# A minibinder for a nonpolar patch on an SRPBCC family protein

This site on an SRPBCC family protein posed a mixed chemical problem. A helical stretch displayed leucine and phenylalanine side chains, a neighbouring loop of proline and glycines offered exposed backbone, and charged residues lay along the border. A binder had to cover the greasy surface while leaving the polar groups access to water or a partner.

Target sequence: MAHLEARVTVQAPADRVWTAVHEDLEAAPRWAGYLKRAVLLDGDRPGPGRRVRYDLDLPGGITLTLRPTVWDRPRRCEGEFVDSPLGGTWSYVYTESGGATDVVYAMDYRLRGLLRFAGGLVEGRYEEGVQEGMRLLKQYVEGQG

Starting design, a minibinder of 78 residues: HHHHSSSEVAAAQRFVLRIADFIEREVDRRSGEEDSERGRRRRRRARRAVARARRAVRSSDVSEEDYERASRMLKPFL

Backbone model:
């Protein structure tokens, strides 16, 4: 089981940050690091239980499918990785103060099946992508004004 | 076969093979950009590692150790 945590402070209300991360999937590749696209798999809009597949631009062509299990807009979104080469949990916690939002992303994950024996191949690049994605999220949301 | 489904085996094979393909593309790109003796030796080692990793994971009898070995062969070149 591996753990990754990334943090950023965004000078915007939590509502706007939440929208960028969890709802405006078409725009997500503009800030989400190694992301090629985000595709809603269930229903007509994001929400609890509705899977989103992320196609990543990393060596190996990884796709991750996230299923939210906690949808406490705009404070906390948590869920699982499903139908993916990795398993585990992910979380976003948004703490709004003084017109700004502290964002904490965390995940506890493992590579599934035989991939756990090849797991080091892209882990560092994925972690770098998450850290860069948080920085770009800040830039993107703050640039929207 | 009771340890791993054919879907898991196929997914692991695809992943390792895609990584090998990525390394090969990078080796080819660098051959066109820069050509020192140290660089040529590193590229030769990378090509050998790619070839060995591909062989290690294309068998239907691929073991957990085979995937680990392939991973160790490829990782220095990422």

Every structure and binding effect here was predicted by computation, and none was measured. Each step made one or two replacements in the parent, the best design up to that point.

## The two helices facing the patch

Step 1 combined A11Y and F22L in the binder's helix 1, and the variant ranked lower. In the parent, Ala11 only grazed target Leu115, while Phe22 rested against target Pro59 and Arg125. The variant could not be placed reliably, so neither the added bulk at 11 nor the lost ring at 22 could be singled out. The starting design remained the parent.

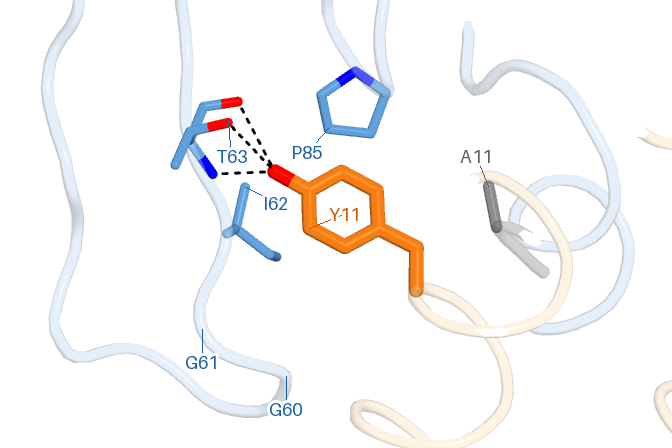
A11Y beside target Gly60 to Thr63 and Pro85, with the old side chain in gray, the new one in orange and target residues in blue. Dashes in these pictures mark polar contacts in a single prediction; the text goes by what most predictions agree on, which may be fewer bonds.

Step 2 paired E64Y with L74I in helix 3, with a negative predicted effect. Binder Glu64 had lain against target Leu114 and Phe117 and formed a salt bridge with Arg116, while binder Leu74 had just reached target Leu121. No dependable pose emerged. Losing the charge pair was a plausible cause, though inseparable from the change at 74, and both replacements were dropped.

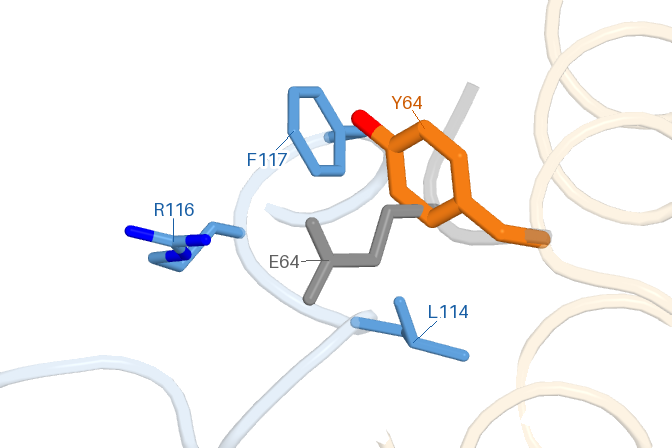
E64Y near target Leu114, Arg116 and Phe117.

In step 3, Y67F in helix 3 raised predicted affinity. Both rings packed against target Leu114, and elsewhere binder Ser71 lost its contact with target Ala118. Removing a hydroxyl may have made the ring easier to bury beside a leucine, although the contacts showed no clear gain. Phe67 was carried forward.

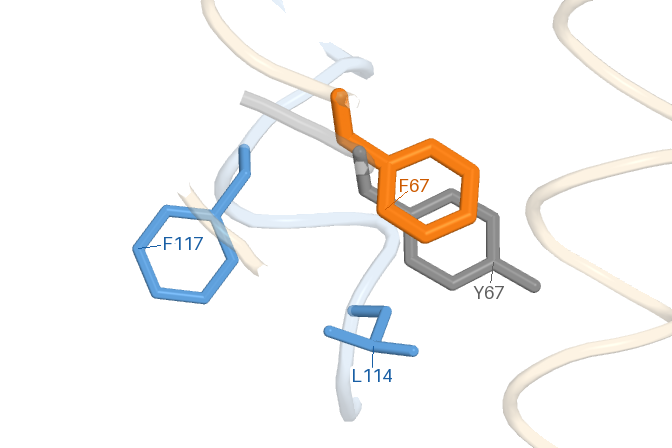
Y67F with target Leu114 and Phe117.

## The edge at target Pro59 and Arg125

Step 4, L78I at the binder's C-terminus, left the ranking about level. Leu78 had touched target Leu121 and made a backbone hydrogen bond to target Arg125. Isoleucine packed against both residues without that bond, apparently an even trade, and Leu78 stayed.

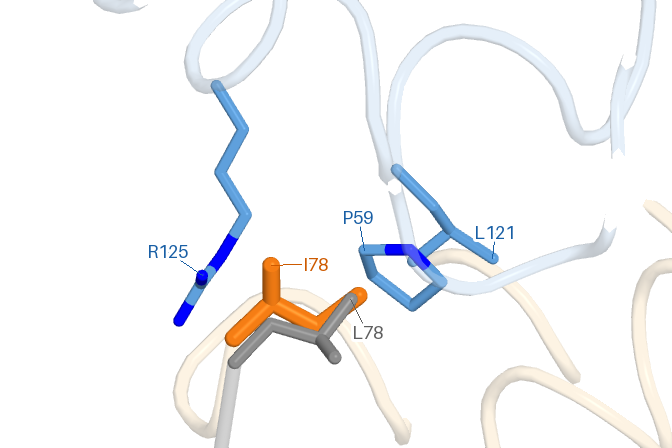
L78I among target Pro59, Leu121 and Arg125.

With F22Y in step 5, predicted affinity was essentially unchanged. Binder Phe22 contacted target Pro59 in this parent. Tyrosine kept that contact and added packing and a hydrogen bond with target Arg125. Such a bond competes with water, which may explain why it brought no clear benefit. The parent kept Phe22.

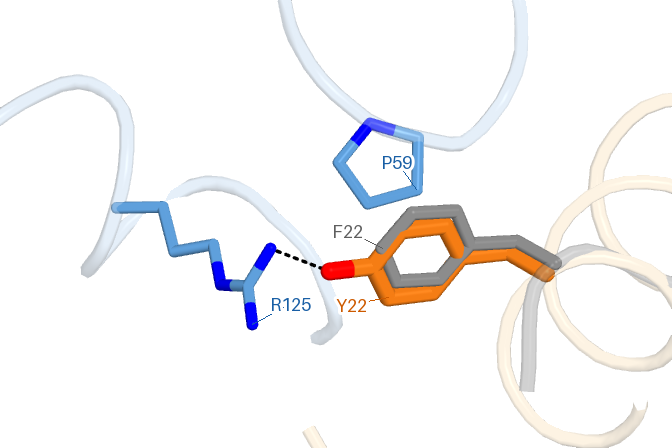
F22Y alongside target Pro59 and Arg125.

## Helix 3 against target Phe117

Step 6 introduced S71M, and the modelled interaction got weaker. Binder Ser71 had hydrogen-bonded to the backbone of target Phe117 and touched target Leu121. A methionine side chain cannot donate that bond and perhaps offered nothing suitable in exchange, but the variant's placement was too uncertain to tell. It was set aside.

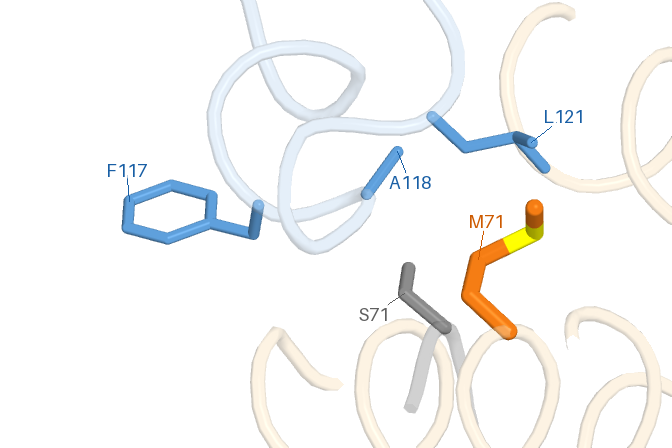
S71M near target Phe117, Ala118 and Leu121.

Step 7 tried E68M, whose predicted effect was neutral. Glutamate and methionine both leaned on target Phe117, suggesting that this contact relied on the side chain's carbons more than its charge. Glu68 was retained.

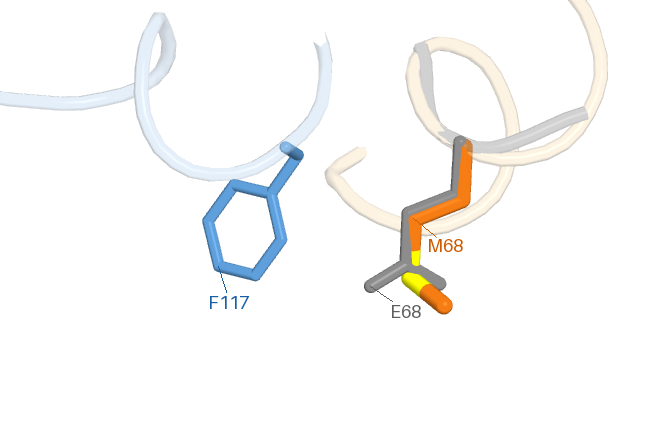
E68M next to target Phe117.

The variant in step 8, E64L, was predicted to bind worse. In this parent, Glu64 lay against target Phe117 without the earlier salt bridge, so a broken bridge could not simply be assumed. Leucine gave no trustworthy pose and was discarded. Despite its aromatic neighbour, the position seemed to prefer an acid, possibly because target Arg116 was nearby.

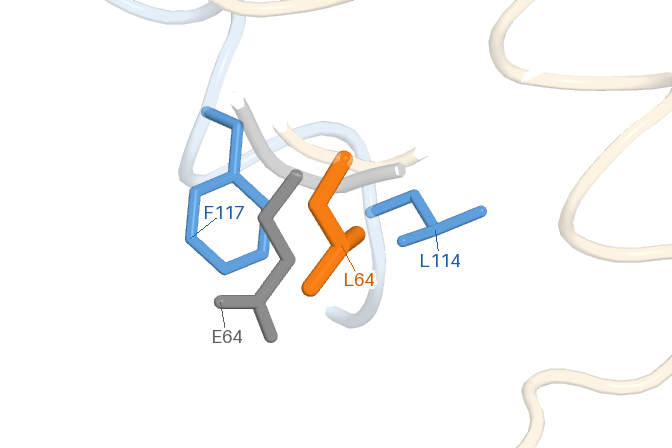
E64L beside target Leu114 and Phe117.

## Helix 1 and the target's glycine loop

Step 9 joined F15Q in helix 1 with K75Q in helix 3, and the design ranked higher. Binder Phe15 had spread across target Gly60, Ile62, Leu115, Ala118, Gly119, Leu121 and Val122, whereas Gln15 reached only Leu115 and Ala118. Binder position 75 touched target Leu121 before and after.

Elsewhere, binder Ile19 exchanged target Pro59 and Gly60 for Ala118, binder Glu64 regained its salt bridge with target Arg116, and binder Phe67 met target Phe117. Removing a bulky ring may have let the helices settle differently, or removing a positive charge may have suited a site bordered by arginines. The two effects were not separated, and both glutamines entered the parent.

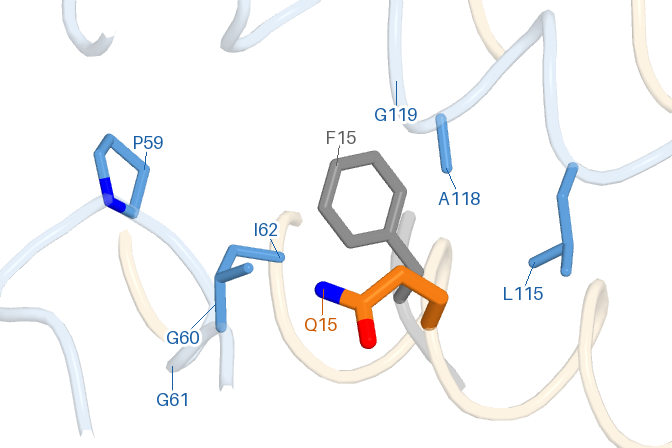
F15Q with target Pro59 to Ile62, Leu115, Ala118 and Gly119.

S31A, in step 10, made no appreciable difference to predicted binding. Neither serine nor alanine held a consistent target contact this far along helix 1, which fitted the result. The parent stayed as it was.

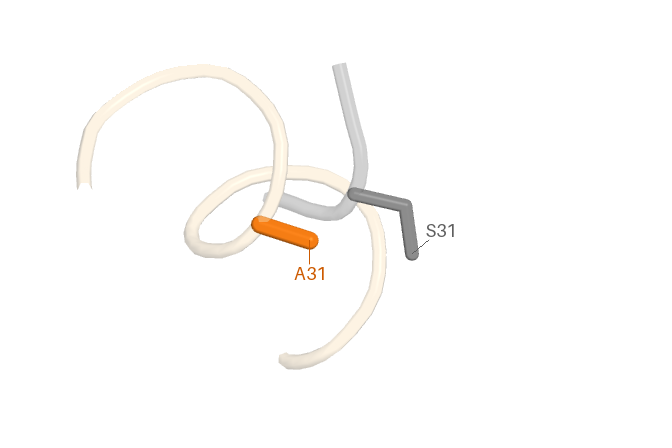
S31A, with no target residue close enough to be drawn.

Step 11 made I19L, and predicted affinity was far lower. Binder Ile19 had sat against target Ala118, Leu121 and Val122. Leucine kept Ala118 but otherwise contacted the target loop at Pro59 and Gly60, and binder Leu74 lost its hold on target Leu121. Since these side chains are isomers, the likely issue was shape: moving the branch point appeared to loosen packing around target Leu121. Ile19 remained.

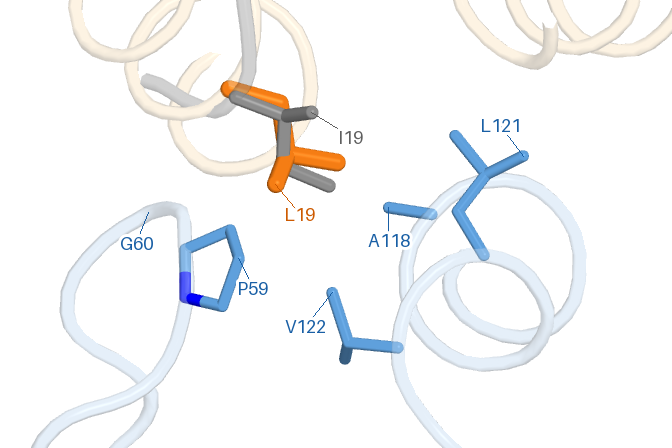
I19L among target Pro59, Gly60, Ala118, Leu121 and Val122.

## The flanks of the nonpolar patch

In step 12, S71K strengthened the modelled interaction. Binder Ser71 had packed against target Phe117 and bonded to its backbone. Lysine gave up the bond but extended along target Phe117, Gly120 and Leu121. Binder Gln15 also gained target Ile62, and binder Ile19 recovered target Pro59 and Gly60, while binder Leu78 left Pro59.

Length alone did not explain this, because methionine had ranked lower here in an earlier parent. Lysine may have supplied a nonpolar stem for packing with a tip that could stay in water. Lys71 was adopted.

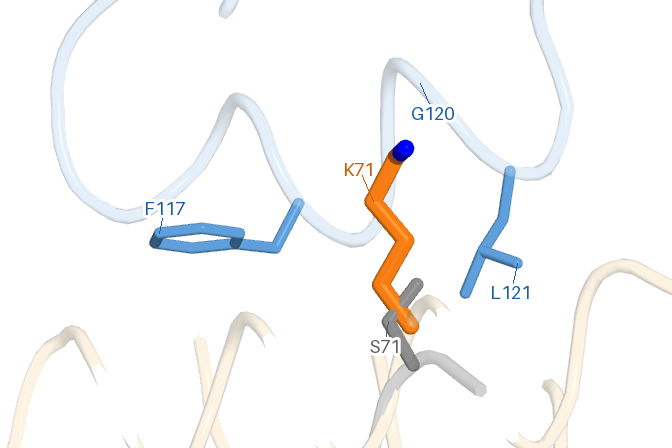
S71K beside target Phe117, Gly120 and Leu121.

Step 13 combined V9I and A11R in helix 1, and the predicted effect was positive. Binder Ile9 touched target Leu114, as valine had. Where Ala11 had scarcely reached target Leu115, Arg11 packed against it, hydrogen-bonded to target Thr63 and formed a salt bridge with target Asp83. These polar contacts offered a plausible explanation, but neither replacement was tested alone. Both were carried forward.

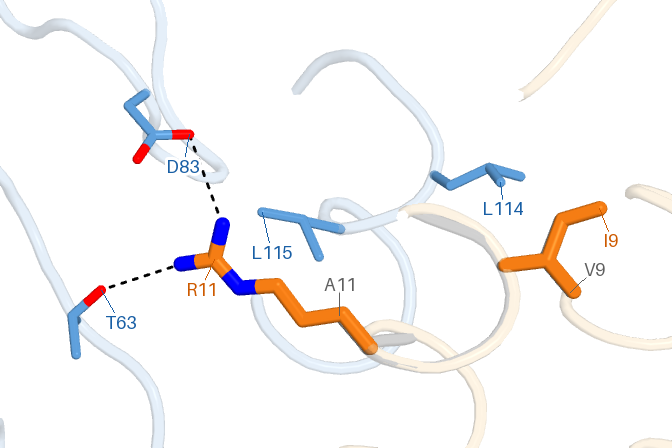
A11R and V9I with target Thr63, Asp83, Leu114 and Leu115.

## Helix 3 along target Leu114 to Leu121

Step 14 tested E64I, which ranked far lower. The parent's Glu64 combined packing against target Leu114 and Phe117 with the salt bridge to Arg116. Isoleucine could offer only nonpolar surface, and no reliable arrangement was found for it. Together with E64L, this suggested that the carboxylate mattered, and Glu64 was kept.

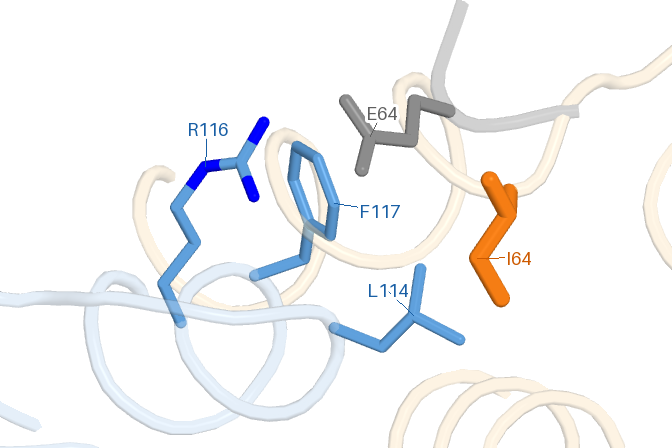
E64I laid onto the parent's pose, near target Leu114, Arg116 and Phe117.

With E68G and L74V in step 15, the modelled interaction became much weaker. Binder Glu68 had covered target Phe117, and binder Leu74 had met target Leu121. Both replacements shortened contacting side chains, and glycine also tends to destabilize helices. The variant's pose was uncertain and each replacement's share unknown. Neither was retained.

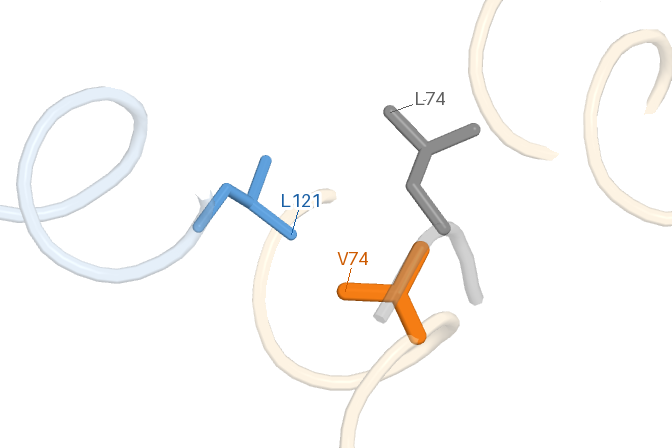
L74V laid onto the parent's pose, beside target Leu121.

Step 16 paired E64G with K71Y, and the variant was predicted to bind far worse. It removed the glutamate that engaged target Leu114, Arg116 and Phe117, along with the lysine lying across target Phe117, Gly120 and Leu121. No credible pose resulted. Earlier replacements at 64 made the missing acid a likely contributor, leaving tyrosine's own effect unresolved. The parent was unchanged.

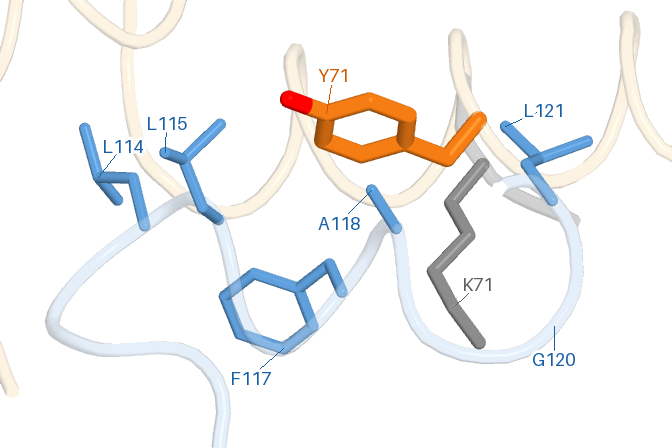
K71Y near target Leu114, Leu115, Phe117, Ala118, Gly120 and Leu121.

## The whole interface

The best design came from step 13 and carried V9I, A11R, F15Q, Y67F, S71K and K75Q. It ranked far higher than the start, and its interface was predicted with confidence.

Final sequence: HHHHSSSEIARAQRQVLRIADFIEREVDRRSGEEDSERGRRRRRRARRAVARARRAVRSSDVSEEDFERAKRMLQPFL

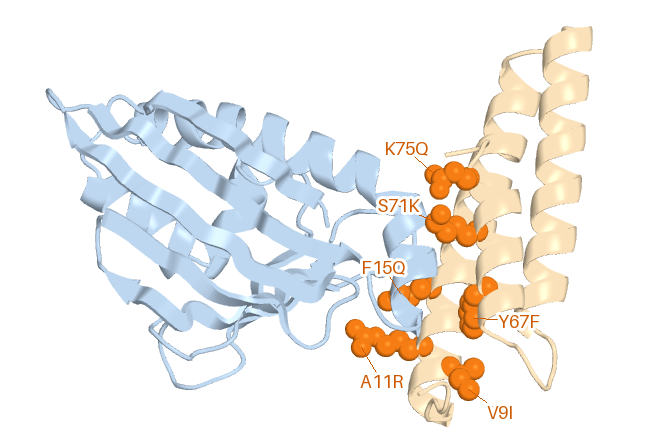
The final complex, with the target in pale blue, the binder in pale orange and side chains that differ from the start as orange spheres.

The predictions favored a binder that covered target Leu114, Phe117 and Leu121 with well-fitted nonpolar surface. On the binder, that meant isoleucine at 19, phenylalanine over tyrosine at 67, and the long stem of lysine at 71. At the border they favored complementary charges, with binder Glu64 facing target Arg116 and binder Arg11 facing target Asp83. Arg11 was supported only together with Ile9, as Gln15 was with Gln75.

Tyrosine at 22, methionine at 68 and isoleucine at 78 were tolerated without predicted gain. The predictions argued against nonpolar substitutes for Glu64, leucine at 19, methionine at 71, and shortening 68 and 74 together. Even on this greasy patch, they rewarded side-chain shape and suitably placed polar groups more than added hydrophobicity.